The target was an ACT domain-containing protein from Paracoccaceae.

Target sequence: MRDSCVTADESSAPIPISDIARSRADFPAARITFHLELVCQGLGGLAALCEVLDRAGLGLRALRVSEGGRVSCLLQDDPAADLTGLAVRLPQVAVLVSWQTQIAF

Starting minibinder sequence: NLPGEEATFTLDADDPDLRERGERLADEIAEAYRRGPRVTLAVKGSASSKNREILWALTKRIYRKVEEVRRELQ

Structure prediction before any mutation:
């Protein structure tokens, strides 16, 4: 069964954005928006986060920065966006606290 | 402009009754969609949530139910 590697049980859970990308074709009529709550380090961390988001090609609908480096972002999905690259790069610049995917029918 | 013209429903990866909630929600969302408000499903969790595959499977089932209704209304 799955195995081989199940010792990666919960400590390295993937970012759910890439899971949505795998099924994007199943939802062609829906509009998808991602809401992410993240923590980054200082203004330099925020700048790096913005670069990662820009590189992914998602539409930025809202960005809120609060004390303690907390960042809330609302991102519009785009078929051309590189969600796989985002899933790889985002953990390098920020810690994910929570996520929400909104599917508008 | 009526109140409630936009209906939002939520599935939480950490809900202990996730499967039952997801199954009930499919009927609720389909009925809301028939009444005509815009319908949004919010699917959420945290970095440590473990039920992502179940959550995704329920989400796909809900989407297919809405697509069935959409085809019936066309």
């Amino acid at each position: 069964m799955r195995d081989s590697c199940v010792t990666a049980d919960e400590s390295s859970a993937p970012i759910p954005i890439s899971d949505i990308a795998r099924s994007r074709a199943d939802f062609p009529a829906a509009r998808i928006t991602f809401h992410l709550e993240l923590v980054c380090q200082g203004l330099g961390g925020l700048a790096a986060l913005c670069e990662v988001l820009d590189r992914a090609g998602l539409g930025l609908r809202a960005l809120r920065v609060s004390e303690g480096g907390r960042v809330s972002c609302l991102l519009q999905d785009d078929p051309a966006a590189d969600l796989t690259g985002l899933a790889v790069r985002l953990p390098q610049v920020a810690v994910l606290v929570s996520w929400q995917t909104q599917i508008a029918f | 402009n009526l109140p409630g013209e936009e209906a939002t429903f939520t599935l939480d990866a950490d809900d202990p009754d996730l499967r039952e909630r997801g199954e009930r929600l499919a009927d609720e969302i389909a009925e809301a969609y028939r009444r005509g408000p815009r319908v949004t499903l919010a699917v959420k969790g945290s970095a440590s949530s473990k039920n992502r595959e179940i959550l995704w499977a329920l989400t796909k089932r809900i989407y297919r139910k809405v697509e069935e209704v959409r085809r019936e209304l066309q």

Every structure and outcome here was predicted, and none was measured.

## Mutant 1: Arg70 to Lys

Evaluated Arg70 to Lys, in binder helix 2. Predicted verdict: about neutral. Lysine kept the hydrogen bond that arginine had made to the backbone of target Phe105, suggesting that either long, positive donor could serve. The starting sequence remained the working design.

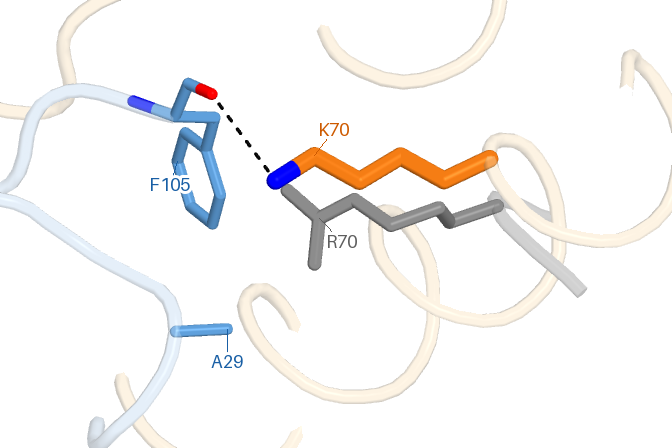
Arg70 to Lys beside target Ala29 and Phe105, with the old side chain gray, the new one orange and target residues blue. Throughout, dashed lines are the polar contacts of just the one model drawn; the text follows the consensus of the predictions, so the two can differ.

## Mutant 2: Lys44 to Glu

With Lys44 to Glu in binder strand 2, the complex was predicted to be about as stable as before. Glutamate lay against target Gln100, as lysine had, and added a hydrogen bond to it, while binder Val43 gained contact with target Thr101. An uncharged glutamine can partner either charge, which may explain the tolerance. The swap was not kept.

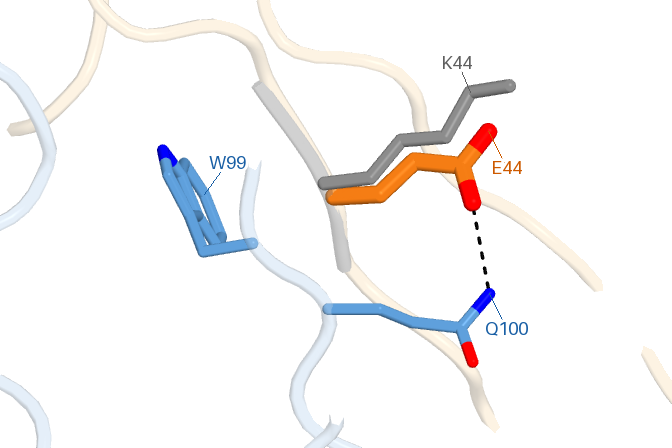
Lys44 to Glu, with target Trp99 and Gln100.

## Mutant 3: Ala57 to Pro

Once Ala57 to Pro was introduced into helix 2, predicted binding became far weaker. Neither residue had a lasting contact with the target, yet binder Gly45, Ser46 and Leu55 all lost interactions with target Trp99. Proline lacks the backbone NH that a helix relies on, so it probably distorted the helix and disturbed the interface indirectly.

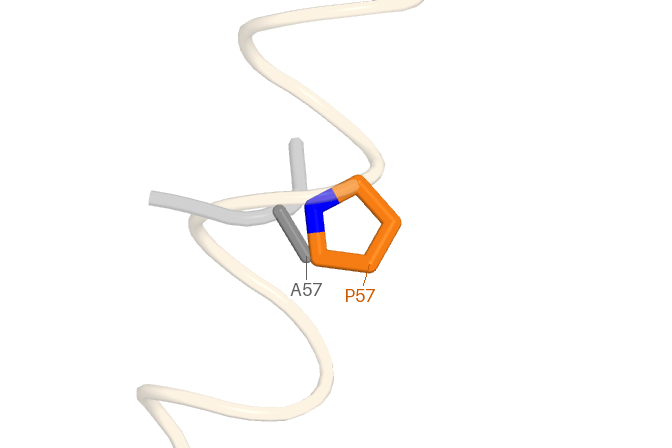
Ala57 to Pro, with no target residue near enough to draw.

## Mutant 4: Thr40 to Asp

On this prediction, Thr40 to Asp in strand 2 made binding far weaker. Threonine had only grazed target Gln102, Ile103 and Ala104, and the mutant could not be placed reliably on the target, so contacts offered no explanation. Aspartate favors strands much less than branched threonine does and may have unsettled this one.

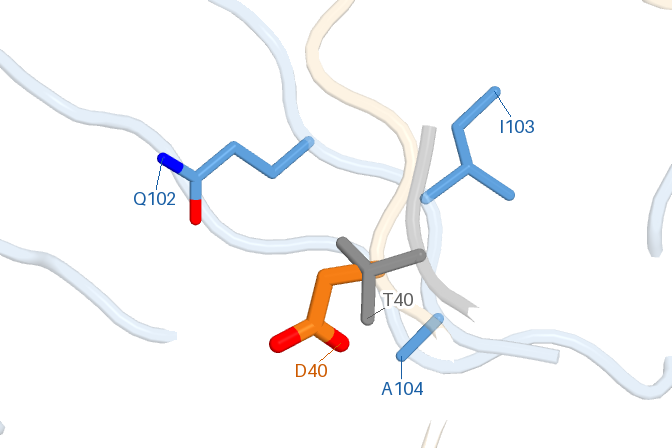
Thr40 to Asp, with target Gln102, Ile103 and Ala104.

## Mutant 5: Arg52 to Met

Under Arg52 to Met in helix 2, modelled binding was far worse. Arginine had donated a hydrogen bond to the backbone of target Pro14 and rested on Pro16, whereas methionine merely brushed target Asp19. Binder Gly45 and Ser46 also lost their hydrogen bonds to target Trp99. Methionine has length but no charged, hydrogen-bonding tip, and apparently could not hold this target loop.

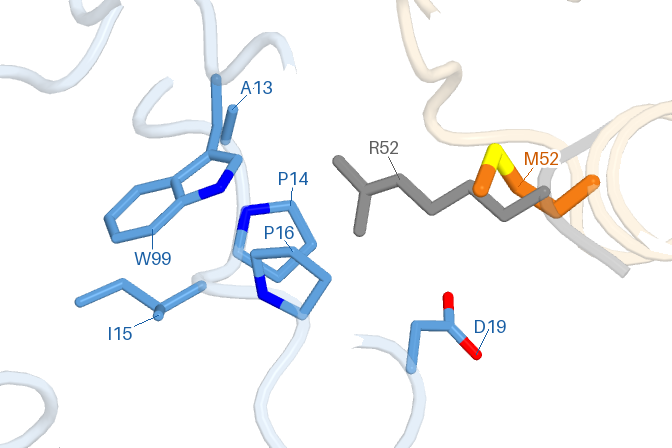
Arg52 to Met, with target Ala13 through Pro16, Asp19 and Trp99.

## Mutant 6: Thr59 to Ala

Evaluated Thr59 to Ala, in helix 2. Predicted verdict: a gain. Threonine had skimmed target Phe27 and Ile103, while alanine settled against Phe27. Binder Leu41 shifted its packing from target Phe105 to Ile103, and binder Trp56 left target Ser23 and reached Trp99 and Thr101. A small, nonpolar, helix-favoring residue probably fitted this hydrophobic patch better. This mutant became the working design.

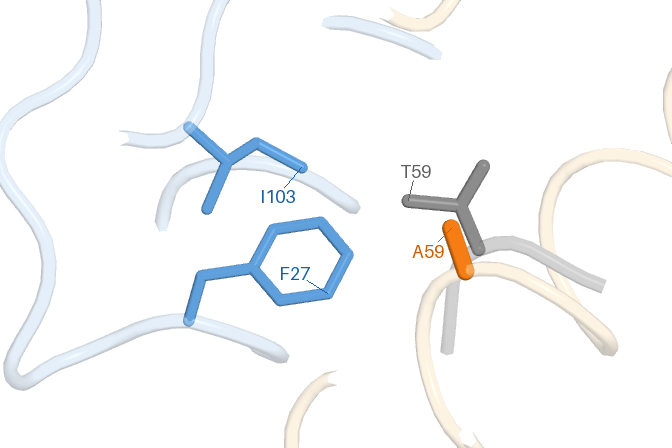
Thr59 to Ala, with target Phe27 and Ile103.

## Mutant 7: Lys60 to Ala

With Lys60 to Ala in helix 2, the complex was predicted to be far less stable. Lysine had stretched along target Asp26 and Phe27; alanine hardly reached Phe27. The backbone bond between binder Gly45 and target Trp99 also went. A hydrocarbon stem ending in a positive charge seemed well suited to an aromatic ring beside an acid.

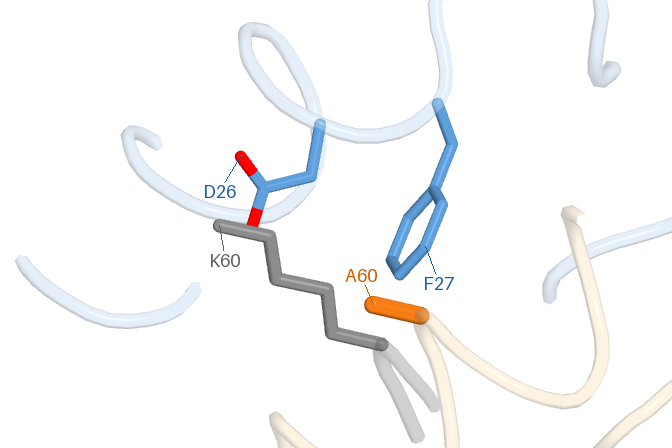
Lys60 to Ala, with target Asp26 and Phe27.

## Mutant 8: Trp56 to Phe

Once Trp56 to Phe was introduced into helix 2, predicted binding was neither clearly tighter nor weaker. Tryptophan had hydrogen-bonded to target Asp19 and touched Asp19, Arg22, Phe27, Trp99 and Thr101. Phenylalanine retained only Trp99, while binder Leu41 regained target Phe105. The contacts did not explain why so much could be shed so cheaply. The working design kept tryptophan.

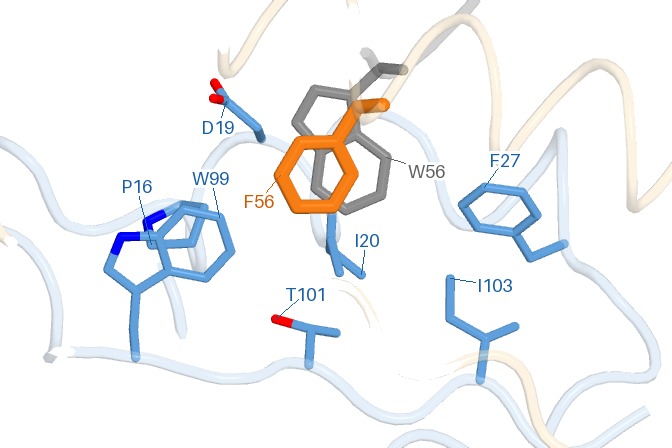
Trp56 to Phe, with target residues including Asp19, Phe27, Trp99 and Thr101.

## Mutant 9: Glu67 to Ile

On this prediction, Glu67 to Ile in helix 2 made binding stronger. Glutamate had scarcely met target Ala29, whereas isoleucine leaned on target Phe105, plausibly giving that ring better nonpolar cover. Binder Arg70 gained a hydrogen bond to the backbone of target Ala29. Binder Trp56 moved its hydrogen bond from target Asp19 to Asp26 and left Trp99 and Thr101. The swap joined Ala59 in the working design.

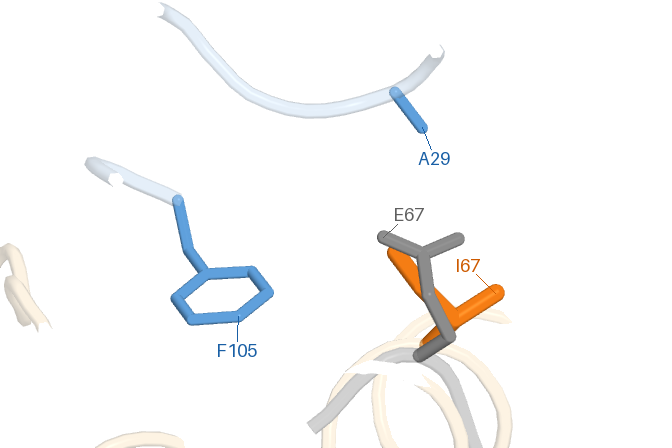
Glu67 to Ile, with target Ala29 and Phe105.

## Mutant 10: Lys44 to His, Glu53 to Lys

Under Lys44 to His in strand 2 and Glu53 to Lys in helix 2, modelled binding was better. Histidine exchanged lysine's packing against target Gln100 for a hydrogen bond to the backbone of target Trp99. Binder Glu53 had formed a salt bridge with target Arg22 but sat near the similarly charged Asp19; Lys53 made no persistent contact.

Binder Arg52 and Trp56 both gained interactions with target Asp19. The histidine bond or relief of charge repulsion could have helped, but neither swap was tested alone. Both entered the working design.

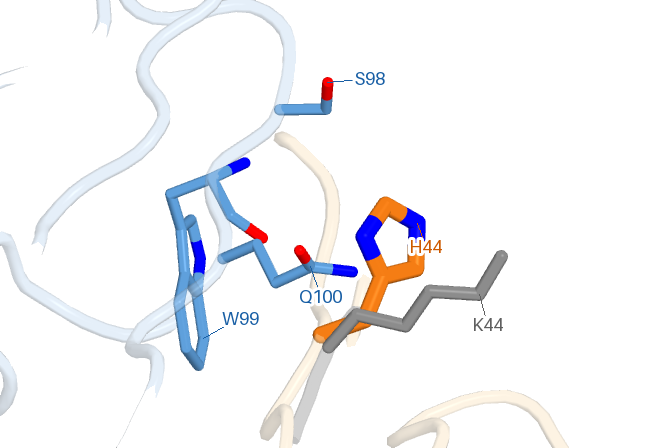
Lys44 to His, with target Ser98, Trp99 and Gln100.

## Mutant 11: Arg52 to Lys, Trp56 to Phe

Evaluated Arg52 to Lys with Trp56 to Phe, both in helix 2. Predicted verdict: a large loss. Lysine preserved the salt bridge to target Asp19 but not arginine's contact with Ile15 and Pro16. Phenylalanine gave up the hydrogen bond to target Asp19 and the packing against Trp99. The binder shifted, and its strand 2 also lost contacts with target Trp99. Since methionine had fared badly at position 52, losing arginine was the likelier cause, although Phe56 had been tolerated only in an earlier background.

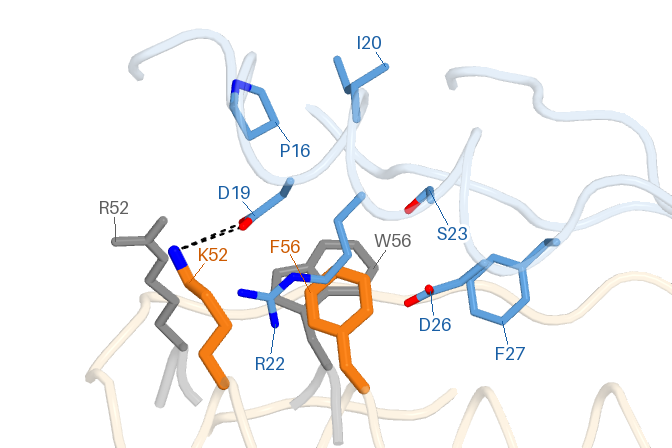
Arg52 to Lys and Trp56 to Phe, with target residues including Pro16, Asp19, Arg22 and Phe27.

## Mutant 12: Tyr63 to Phe

With Tyr63 to Phe in helix 2, the complex was predicted to be far less stable. Tyrosine had nestled among target Phe27, Pro28, Ala29 and Phe105, hydrogen-bonding to the Ala29 backbone. The mutant docked differently, with its Phe63 against target Leu46, Cys50, Leu63 and Val65. Only a hydroxyl had been removed, suggesting that its bond helped fix the binder's location.

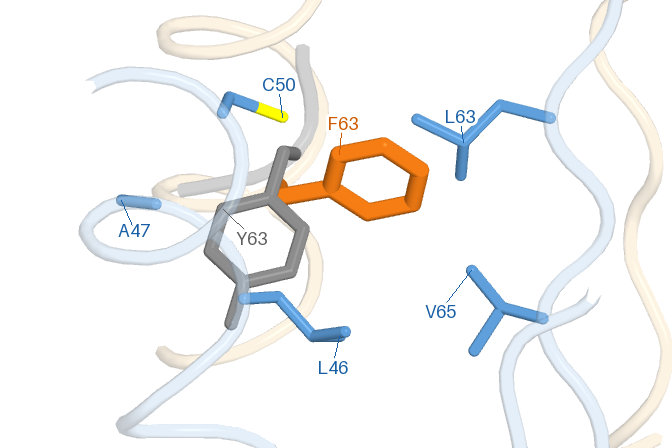
Tyr63 to Phe, with the old binder laid onto the new pose near target Leu46, Ala47, Cys50, Leu63 and Val65.

## Mutant 13: Val39 to Trp, Gly45 to Ile

Once Val39 to Trp and Gly45 to Ile were introduced into strand 2, predicted binding became far weaker. Valine had held target Phe105 through backbone pairing and packing, but tryptophan made only glancing contact. The backbone at binder position 45 paired with target Thr101 instead of Trp99 as the binder moved. Added bulk at either site may have pushed the strands out of register.

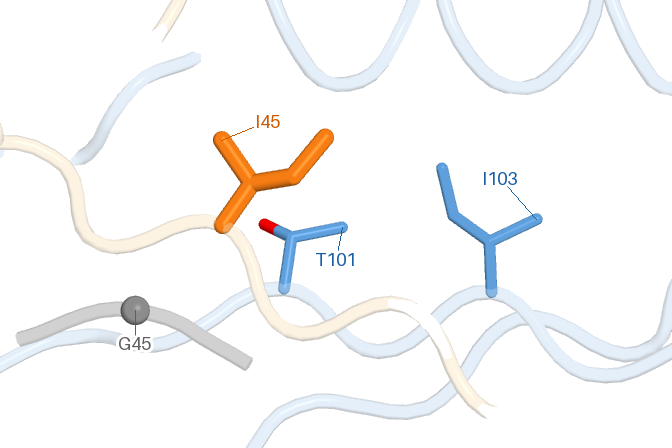
Gly45 to Ile, with the old binder laid onto the new pose near target Thr101 and Ile103.

## Mutant 14: Tyr63 to Met

On this prediction, Tyr63 to Met in helix 2 made binding far weaker. Methionine still reached target Phe27 and Phe105 but lost Pro28 and Ala29, including the hydrogen bond. Binder Tyr33 also came off target Phe105. Together with the phenylalanine result, this implied that hydrophobic packing without the hydroxyl was insufficient here.

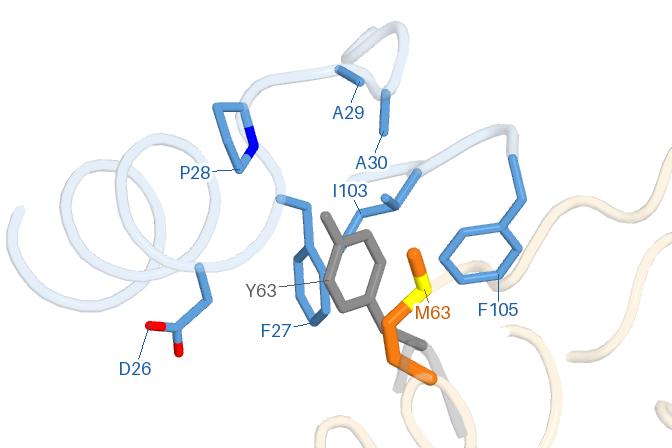
Tyr63 to Met, with target Asp26 through Ala30, Ile103 and Phe105.

## Mutant 15: Leu41 to Phe

Under Leu41 to Phe in strand 2, modelled binding was far worse. Phenylalanine kept leucine's backbone bond and packing with target Ile103 and also reached Phe105. However, binder Val39 lost its packing against that ring, and binder His44 lost its bond to target Trp99. Other contacts formed, leaving the cause unclear; the larger side chain may have crowded its neighbors.

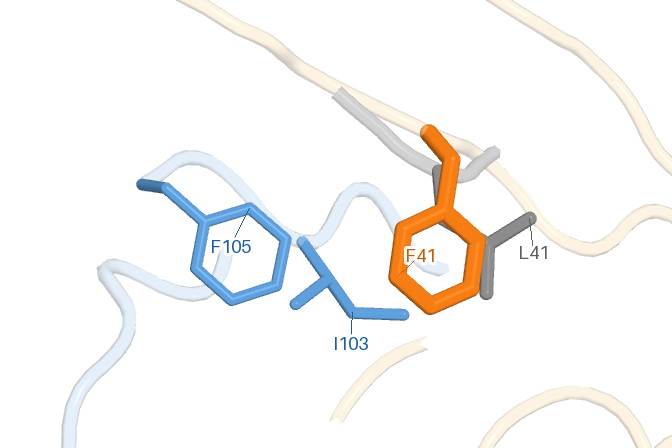
Leu41 to Phe, with target Ile103 and Phe105.

## Mutant 16: Gly45 to Asn, Ser46 to Gly

Evaluated Gly45 to Asn with Ser46 to Gly, both in strand 2. Predicted verdict: a loss. Asparagine hydrogen-bonded to target Asp19 in place of glycine's backbone pairing with Trp99, and binder Gly46 lacked serine's contact with target Ser98. The binder shifted, and its Val43 and His44 lost interactions with target Trp99. Either swap could have loosened this end of the strand.

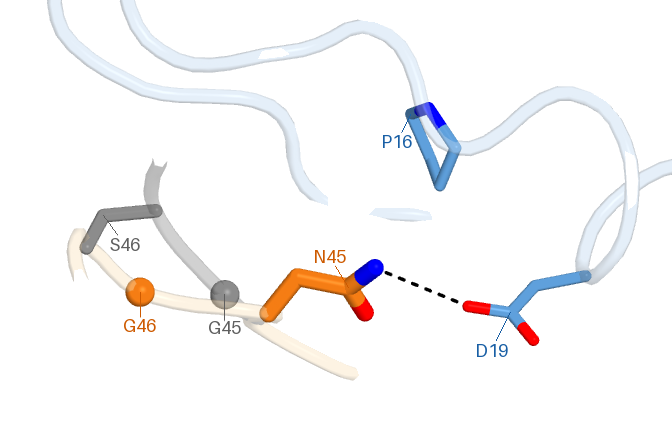
Gly45 to Asn and Ser46 to Gly, with the old binder laid onto the new pose near target Pro16 and Asp19.

## Mutant 17: Tyr33 to Ile, Ser46 to Asn

With Tyr33 to Ile in helix 1 and Ser46 to Asn in strand 2, the complex was predicted to be far less stable. Isoleucine lost tyrosine's contact with target Phe105, and binder Ile67 left that ring too, though binder Leu41 and Arg70 moved against it. Asparagine stayed on target Ser98 and added a backbone hydrogen bond to Trp99. Altered packing around target Phe105 seemed the likelier cause, but the swaps were not separated.

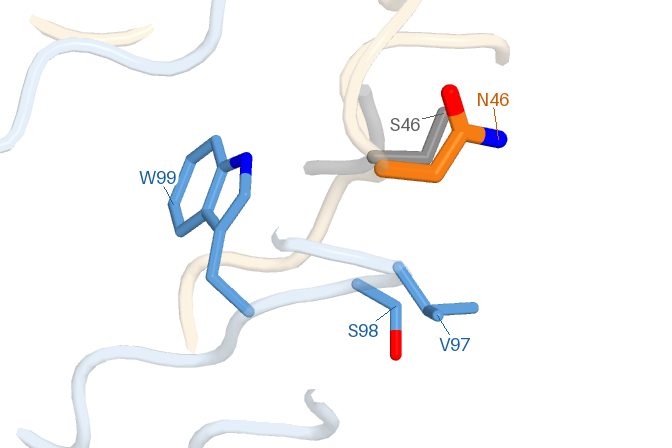
Ser46 to Asn, with target Val97, Ser98 and Trp99.

## Mutant 18: Ala42 to Ser

Once Ala42 to Ser was introduced into strand 2, predicted binding became weaker. Serine hydrogen-bonded to target Gln100, where alanine had simply packed. Binder His44 lost its bond to target Trp99 and settled on Gln100, while binder Arg52 left target Ile15. The new bond, which would compete with water, apparently did not repay those losses.

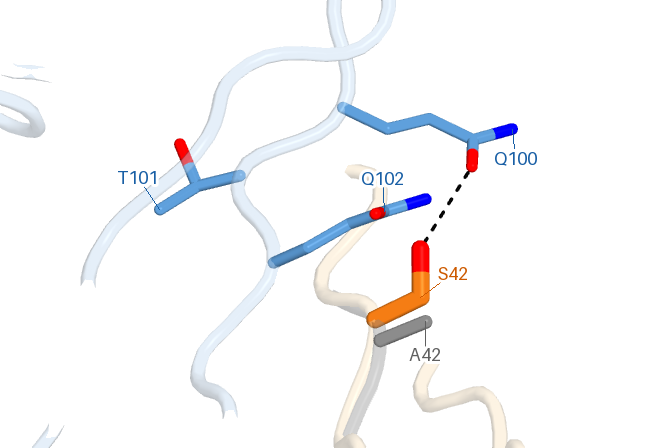
Ala42 to Ser, with target Gln100, Thr101 and Gln102.

## Mutant 19: Ala42 to Tyr, Ala47 to Gly

On this prediction, Ala42 to Tyr in strand 2 and Ala47 to Gly in the following loop made binding far weaker. Tyrosine lay on target Gln102 rather than Gln100, and glycine lost alanine's backbone pairing with target Val97. Binder Val43, His44 and Gly45 all lost interactions with target Trp99. The bulky ring, a more flexible loop or both may have peeled the strand away.

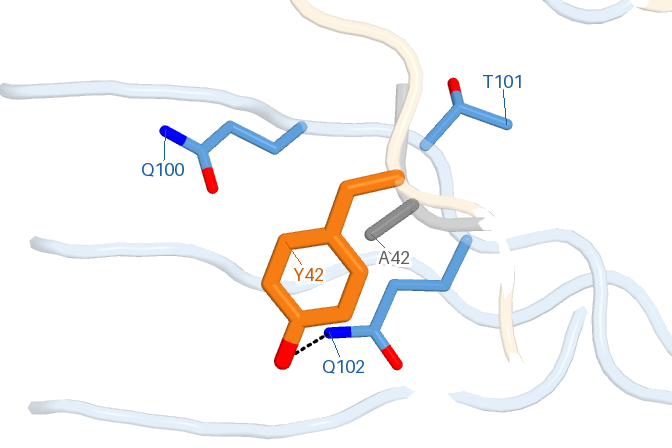
Ala42 to Tyr, with target Gln100, Thr101 and Gln102.

## The resulting design and the target's preferences

The best design was mutant 10, carrying Lys44 to His, Glu53 to Lys, Thr59 to Ala and Glu67 to Ile. It was predicted to bind far better than the start.

Final sequence: NLPGEEATFTLDADDPDLRERGERLADEIAEAYRRGPRVTLAVHGSASSKNRKILWALAKRIYRKVIEVRRELQ

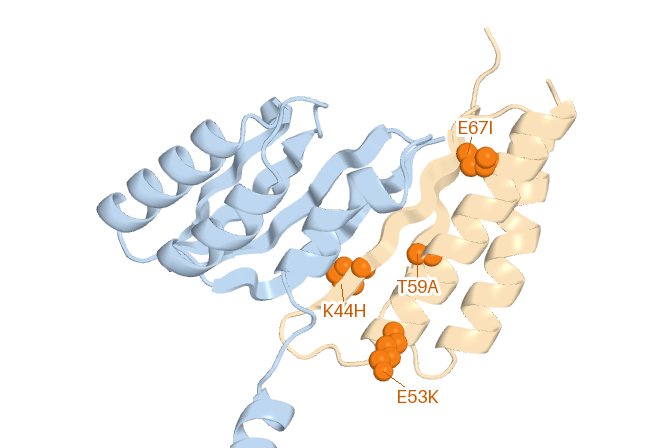
The whole final complex, with the target pale blue, the binder pale orange and side chains that differ from the start as orange spheres.

The predictions favored a binder strand and adjoining loop paired along the target's terminal stretch: binder Val39, Leu41, Val43, Gly45 and Ala47 bonded backbone to backbone with target Phe105, Ile103, Thr101, Trp99 and Val97, respectively. Aliphatic residues at binder positions 39 and 41, threonine at 40, alanine at 42 and glycine at 45 were preferred, though some of that evidence came from paired swaps.

On the binder helices, the models favored nonpolar cover for target Phe105 from Tyr33, Val66 and Ile67, a small Ala59 against target Phe27, and a long, positive Lys60 by target Asp26. They also favored binder Tyr63, with its hydroxyl on the backbone of target Ala29, and binder Arg52, spanning target Ile15, Pro16 and Asp19. Binder position 56 accepted either aromatic tried, at least in one background, and position 70 either arginine or lysine. His44 and Lys53 in the binder were supported only as a pair.

The predictions disfavored proline within helix 2, trimming the polar tips at binder positions 52, 60 and 63, and enlarging the strand's small or aliphatic residues. New contacts seldom compensated when the binder strand lost its hold on target Trp99.